A tyrosine sits on an exposed strand of our target, offering a partner both its aromatic ring and its backbone. Beside that strand runs a helix with a largely nonpolar face. The target is a DUF6968 family protein from Brevibacterium aurantiacum, possibly just one domain of it, and our binder is a nanobody.

Here is the target: MFTHIFYSHFHGASVRVSMDRPQQQHDGDYYCTVNIQCAKAEVDTSMNAYGVDPFQAIEAAVTIARAQMKHMDPELIVS

And here is the starting nanobody: QVQLVESGGGLVQPGRSLRLSCAASGYKFKNADMAWYRQAPGKQRELVASILKKRMIVYADSVKGRFTISRDNGKNTVYLQMNSLKPEDTAVYYCNVPLMDYWGQGTQVTVSS

Co-folded model of the target and the binder:
Amino acid sequence: MFTHIFYSHFHGASVRVSMDRPQQQHDGDYYCTVNIQCAKAEVDTSMNAYGVDPFQAIEAAVTIARAQMKHMDPELIVS
Amino acid sequence: QVQLVESGGGLVQPGRSLRLSCAASGYKFKNADMAWYRQAPGKQRELVASILKKRMIVYADSVKGRFTISRDNGKNTVYLQMNSLKPEDTAVYYCNVPLMDYWGQGTQVTVSS
Repeated sequence: MFTHIFYSHFHGASVRVSMDRPQQQHDGDYYCTVNIQCAKAEVDTSMNAYGVDPFQAIEAAVTIARAQMKHMDPELIVS
Repeated sequence: QVQLVESGGGLVQPGRSLRLSCAASGYKFKNADMAWYRQAPGKQRELVASILKKRMIVYADSVKGRFTISRDNGKNTVYLQMNSLKPEDTAVYYCNVPLMDYWGQGTQVTVSS
């Protein structure tokens, strides 16, 4: 599991973003679970990013995690 | 100039289905990332589903198995098929390009008896 913590100026609070390692579904595809937590904003959401192999699932998870960081702090620079 | 227009919202009873559409202009959806977010009154905007490159898809745990995201590149449109709707799905639904500040106006979905 990977965890990144940053301060959101928009919410005035720390945000925790976590990503689990890829896991395989019974159909052969892979997924990574991404969590976003910010107690002050009452955010605790979980999402699964899917791909045809573990690297693609990671790519999907990273893409959405970075978008979530931008939404939790619009002034944050993400590329 | 990018414009995103959501449609397909409405008032439905629990257990019913709706299909939302997001049509884009000034931006090509082919191989592009697209997301659906929703915001209930007094709540933060939350991710519902995202369609990324071919075969990469993301779903929030709360909608997994009930909602399906898809796209039609010929129509430059992304869809959200919402089945087995629940009162907690009531929200304004927005389409967005992840990592970009492109948002539509939103479409209201209300699930109530």

Residues are numbered sequentially along each chain, without an antibody numbering scheme. Every structure and effect you will meet is a model's prediction, plausible but untested by experiment.

At the outset, the binder's CDR2 and neighbouring framework pair backbone to backbone with target Ser46, Asn48 and Tyr50, while binder Tyr37 and Trp103 rest against target His71. Each candidate makes changes to the parent sequence, our best binder so far, and is judged against it.

We begin with Ser50Gln, Arg55Trp and Ile57Met, which together are expected to reduce affinity sharply. In the parent sequence, Ser50 grazes target Ile64, Arg55 forms a salt bridge with target Asp29, and Ile57 pairs with the backbone of target Tyr50. The model cannot place the new binder reliably. Added bulk may crowd CDR2, but we cannot single out one change.

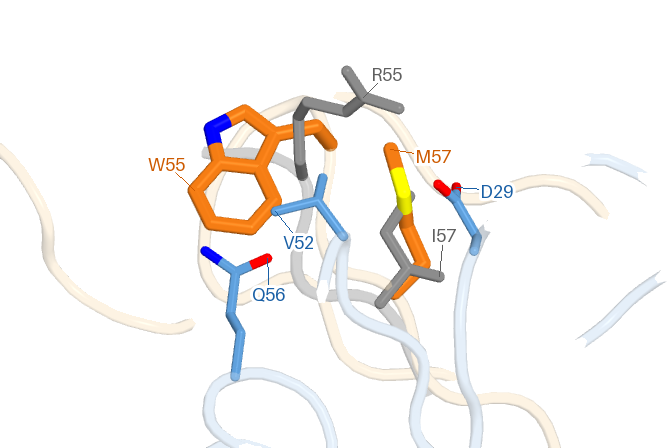
Arg55Trp and Ile57Met, laid onto the earlier pose near target Asp29, Val52 and Gln56, with old side chains gray, new ones orange and target residues blue. Dashes in these pictures mark polar contacts in a single prediction; a bond that most other predictions lack is treated as absent in the text.

For Tyr59Phe with Asn96His, the predicted effect is negative. Binder Tyr59 bonds to the backbone of target Asn48 and lies against target Tyr50, while Asn96 only brushes target His71. Phenylalanine keeps the ring and backbone, so those contacts don't readily explain why the pose becomes uncertain.

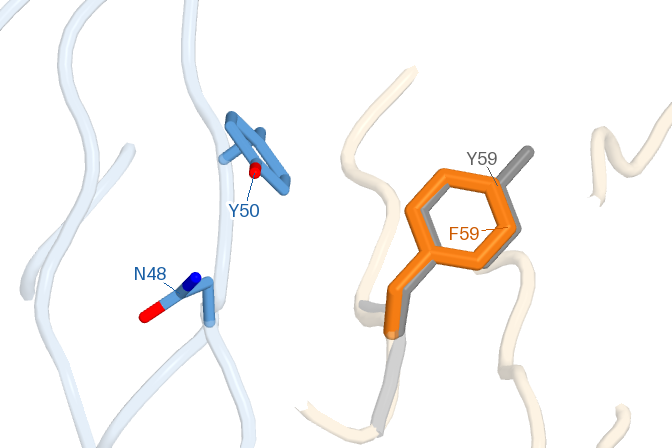
Tyr59Phe beside target Asn48 and Tyr50.

Asp33Gly and Leu99Val leave predicted affinity about the same. The smaller residues give up a faint touch on target Thr63 and packing on target Arg66 and Ala67, respectively, and binder Gln44 leaves target Val43. Those contacts appear dispensable.

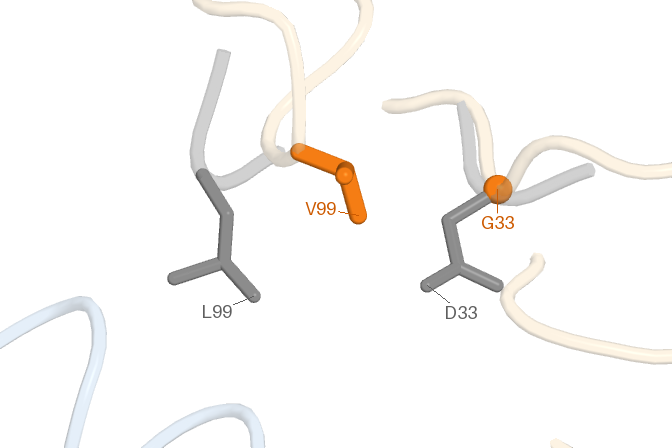
Leu99Val and Asp33Gly, with the old binder laid onto the new pose and no target residue close enough to draw.

Now pair Leu99Val with Val58Ser, and the predicted effect is strongly negative, with no dependable pose. We just saw Leu99Val tolerated, so suspicion falls on position 58. Valine there nestles among target Met47, Ala49 and Ile64, a greasy patch that a small, polar serine would probably cover poorly.

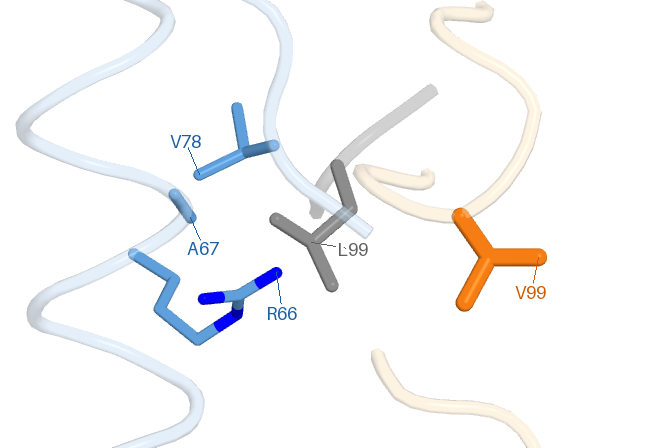
Leu99Val, laid onto the earlier pose near target Arg66, Ala67 and Val78.

Val58Ile with Tyr59His is expected to reduce affinity greatly, and the binding arrangement is again unclear. Isoleucine stays nonpolar but may overfill the valine's space. Histidine offers target Tyr50 a smaller, more polar ring. Either could disturb the strand pairing.

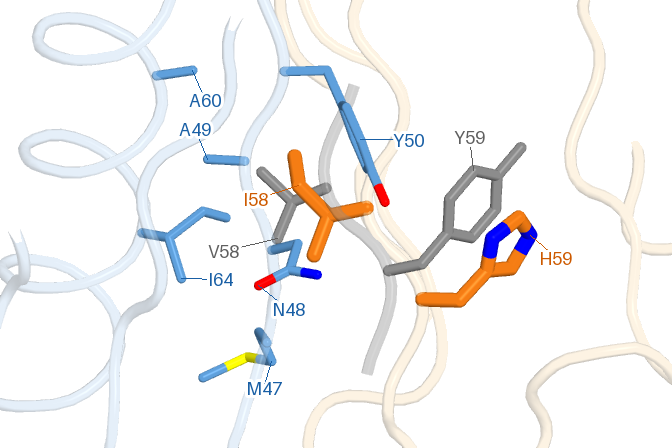
Val58Ile and Tyr59His among target Met47, Asn48, Tyr50 and Ile64.

Next come Ser50Asn, Leu52Lys and Leu99Gln, with a large predicted loss of affinity. Binder Leu52 normally covers target Ala60 and Thr63, where a charge would find little compensation. That is a plausible cause, though the residues facing target Ile64 and Ala67 change too, and there is no trustworthy pose to inspect.

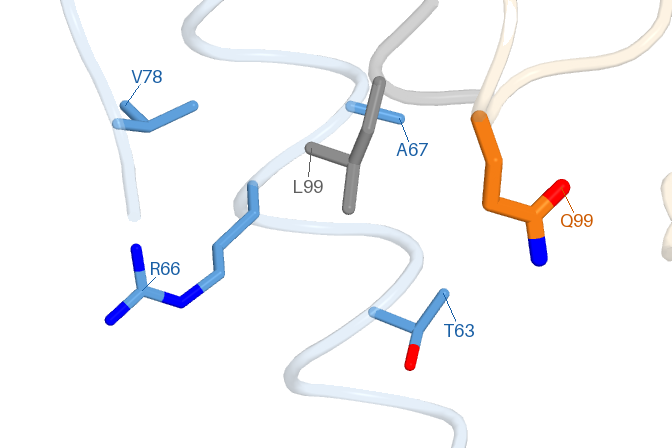
Leu99Gln near target Thr63, Arg66 and Ala67.

The predicted effect of Arg55Phe with Met56Arg is also heavily negative. Phenylalanine cannot keep the salt bridge to target Asp29, and a long, charged arginine replaces the methionine lying across target Gln56, Glu59 and Ala60. Despite the nearby glutamate, no convincing complex emerges.

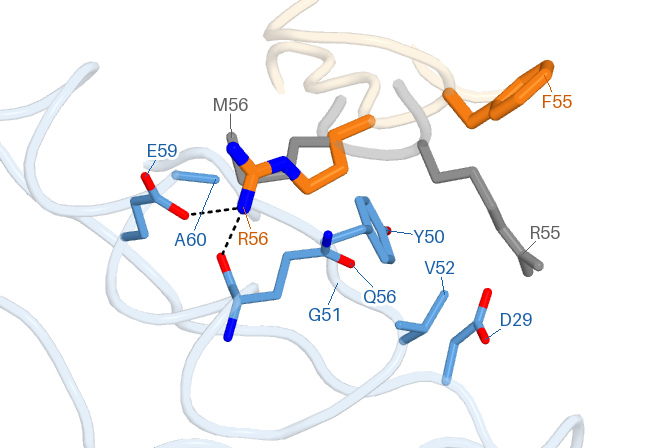
Met56Arg and Arg55Phe near target Asp29, Gln56, Glu59 and Ala60.

Asp33Tyr, Arg55Trp and Met56Leu are expected to reduce affinity substantially, leaving the pose unresolved. Large rings arrive near target Thr63 and Asp29, and a branched chain replaces the flexible methionine against the helix. Every candidate with an aromatic residue at 55 has fared badly, though always with other changes present.

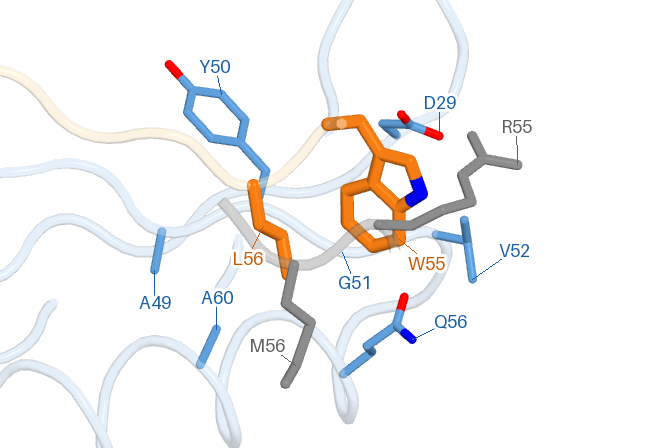
Met56Leu and Arg55Trp near target Asp29, Val52, Gln56 and Ala60.

With Leu52Lys and Met56Tyr, predicted affinity falls steeply. Both original side chains touch target Ala60, so this pair may put a charge and a rigid ring against the same small nonpolar spot. The model finds no reliable fit.

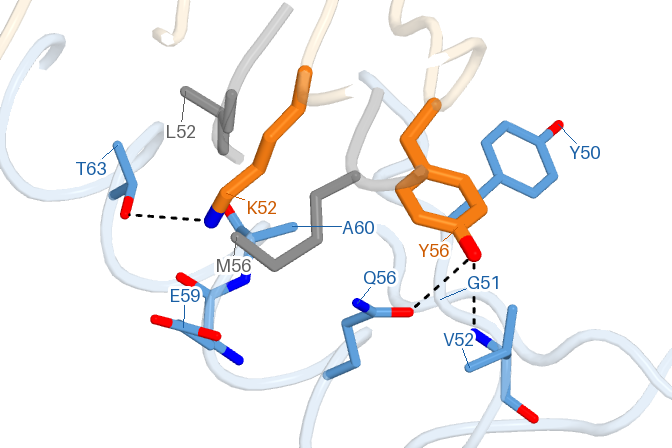
Met56Tyr and Leu52Lys around target Gln56, Glu59, Ala60 and Thr63.

Ile57Leu with Pro98Ile is expected to enhance affinity. Leucine preserves the backbone bond to target Tyr50, and isoleucine packs against target Ala67, which proline hardly reached. Elsewhere, binder Lys54 gains a salt bridge to target Glu59, while Arg55 slips off target Val52 and Leu99 off target Arg66. Better coverage of the helix may contribute, although neither change is tested alone. This becomes the parent sequence.

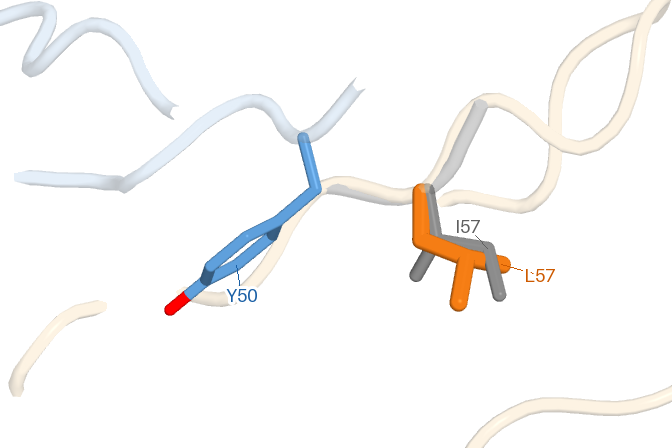
Ile57Leu beside target Tyr50.

For Ser50Leu, Leu52Phe and Leu57Asp, the predicted effect is severely negative, and the docking is uncertain. The first two add bulk against target Ile64, Ala60 and Thr63, where room may be limited. Aspartate can still make backbone bonds to target Tyr50, but it generally favors strands less than leucine does.

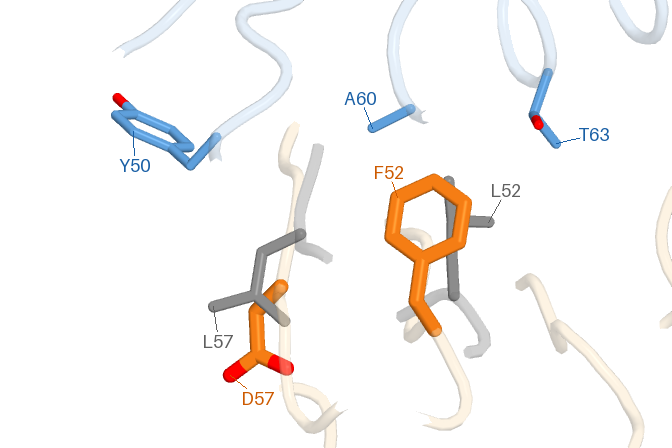
Leu52Phe and Leu57Asp near target Tyr50, Ala60 and Thr63.

Take Lys54Asp with Met56Ala, and the predicted effect is positive. Position 54 trades its salt bridge with target Glu59 for hydrogen bonds to target Gln56, involving both side chain and backbone, despite now placing like charges close together. Alanine keeps the methionine's contact with that glutamine and gives up target Glu59 and Ala60. Perhaps the shorter side chains let the loop settle closer. We carry both forward.

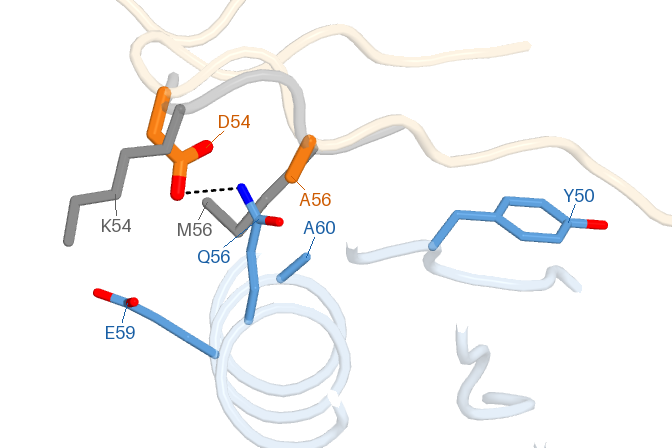
Met56Ala and Lys54Asp near target Tyr50, Gln56, Glu59 and Ala60.

Lys53Ser with Asp101Asn is expected to reduce affinity markedly. Neither position holds a steady target contact before or after, so direct contacts don't explain it. Binder Asp54 does lose a hydrogen bond to target Gln56, suggesting an indirect effect on the loop.

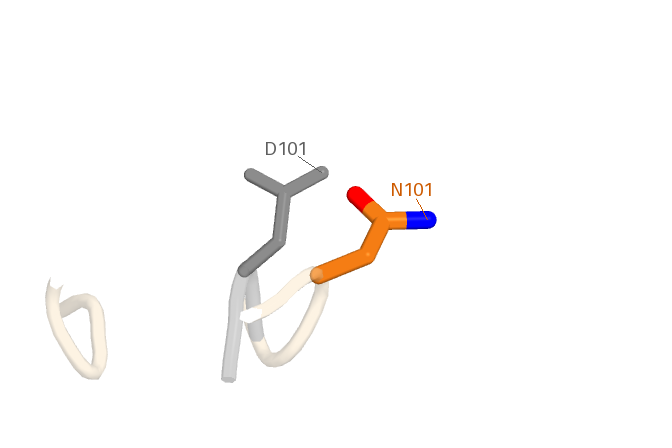
Asp101Asn, with no target residue close enough to draw.

Lys28Ile, Lys53Gly and Asp54Ser bring a large predicted drop in affinity and no settled pose. Of the original residues, only Asp54 steadily engages the target, through Gln56. Serine removes the like charge near target Glu59 but may not reproduce the hydrogen bonds, and glycine next door could loosen the loop.

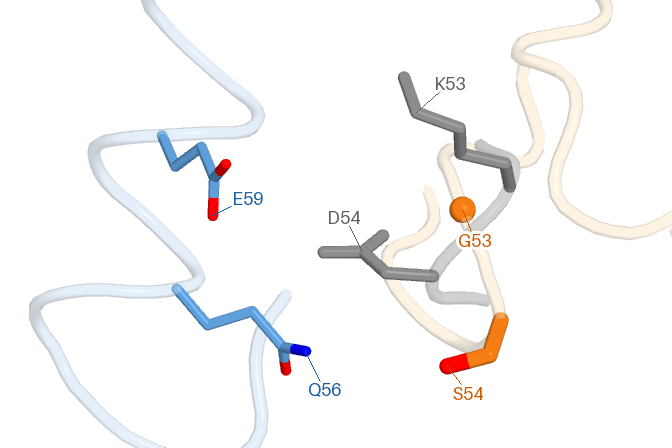
Asp54Ser and Lys53Gly near target Gln56 and Glu59.

Arg55Gly, Leu99Glu and Met100Pro are together expected to enhance affinity. By now Arg55 has no steady partner, and glycine only skims target Gln56. Positions 99 and 100 make no lasting contact in either form. The new contacts appear at binder Gln44, which packs on target Ala41 and Met72 and bonds to the backbone of target Asp73. Altered loop shapes may let the whole nanobody seat differently. This is our new parent sequence.

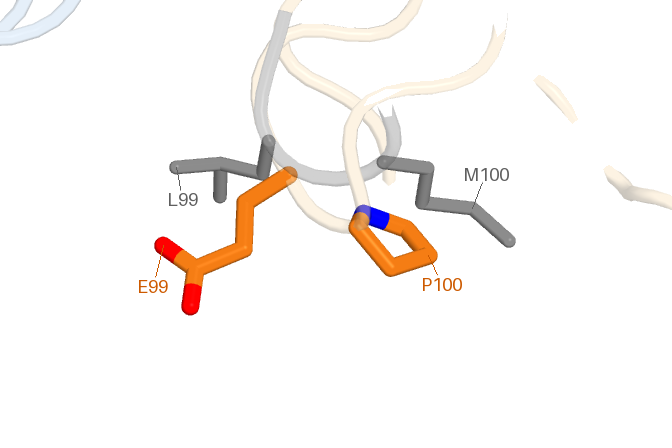
Leu99Glu and Met100Pro, with no target residue close enough to draw.

For Gly55Ala, Leu57Asn and Val58Leu, the predicted effect is strongly negative, and the model loses the pose. Alanine restricts the loop near target Gln56, asparagine may weaken the strand beside target Tyr50, and leucine may fit poorly among target Met47, Ala49 and Ile64. We cannot separate these possibilities.

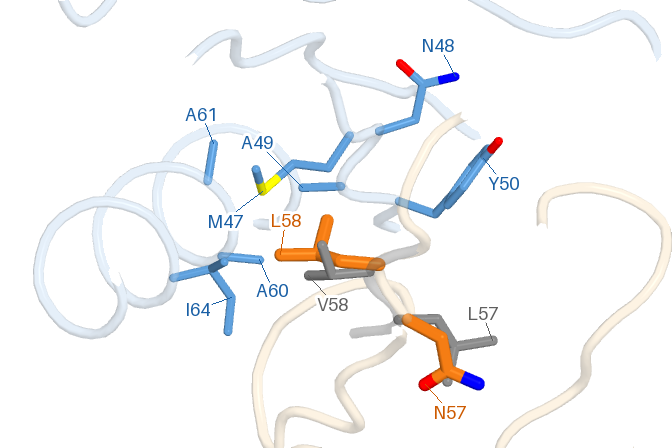
Val58Leu and Leu57Asn, laid onto the earlier pose near target Met47, Ala49, Tyr50 and Ile64.

So the best design carries Lys54Asp, Arg55Gly, Met56Ala, Ile57Leu, Pro98Ile, Leu99Glu and Met100Pro. Its interface is confidently modelled, and its expected affinity is far above that of the starting nanobody.

Here is its sequence: QVQLVESGGGLVQPGRSLRLSCAASGYKFKNADMAWYRQAPGKQRELVASILKDGALVYADSVKGRFTISRDNGKNTVYLQMNSLKPEDTAVYYCNVIEPDYWGQGTQVTVSS

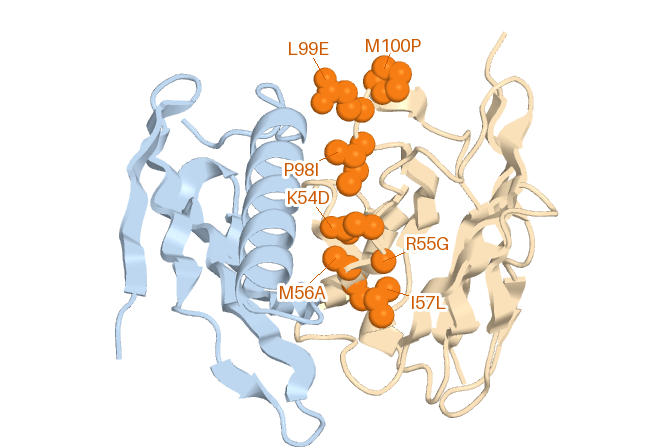
The whole final complex, target pale blue and binder pale orange, with side chains that differ from the start as orange spheres.

What, then, does this target want? The predictions favor a binder that pairs with its exposed strand, with binder Leu57, Tyr59 and Asp61 meeting the backbones of target Tyr50, Asn48 and Ser46. Beside that pairing, they favor modest nonpolar side chains: binder Val58 and Leu47 on target Met47 and Ile64, and binder Leu52 on target Ala60 and Thr63, with a small serine at 50. Near target Gln56, they favor a compact loop, with a hydrogen-bonding aspartate at 54 followed by glycine and alanine.

Farther along, the binder's aromatic Tyr37 and Trp103 cover target His71, and its Gln44 reaches the loop around target Asp73. Binder Lys43 and Asp101 add salt bridges to target Glu42 and Lys70.

The predictions argue against extra bulk at binder positions 50, 52, 55 and 56, a charge at 52, polar residues at 57, and replacing Lys53, Val58 or Tyr59. Because the changes came in groups, these cautions apply most firmly to the combinations we have seen.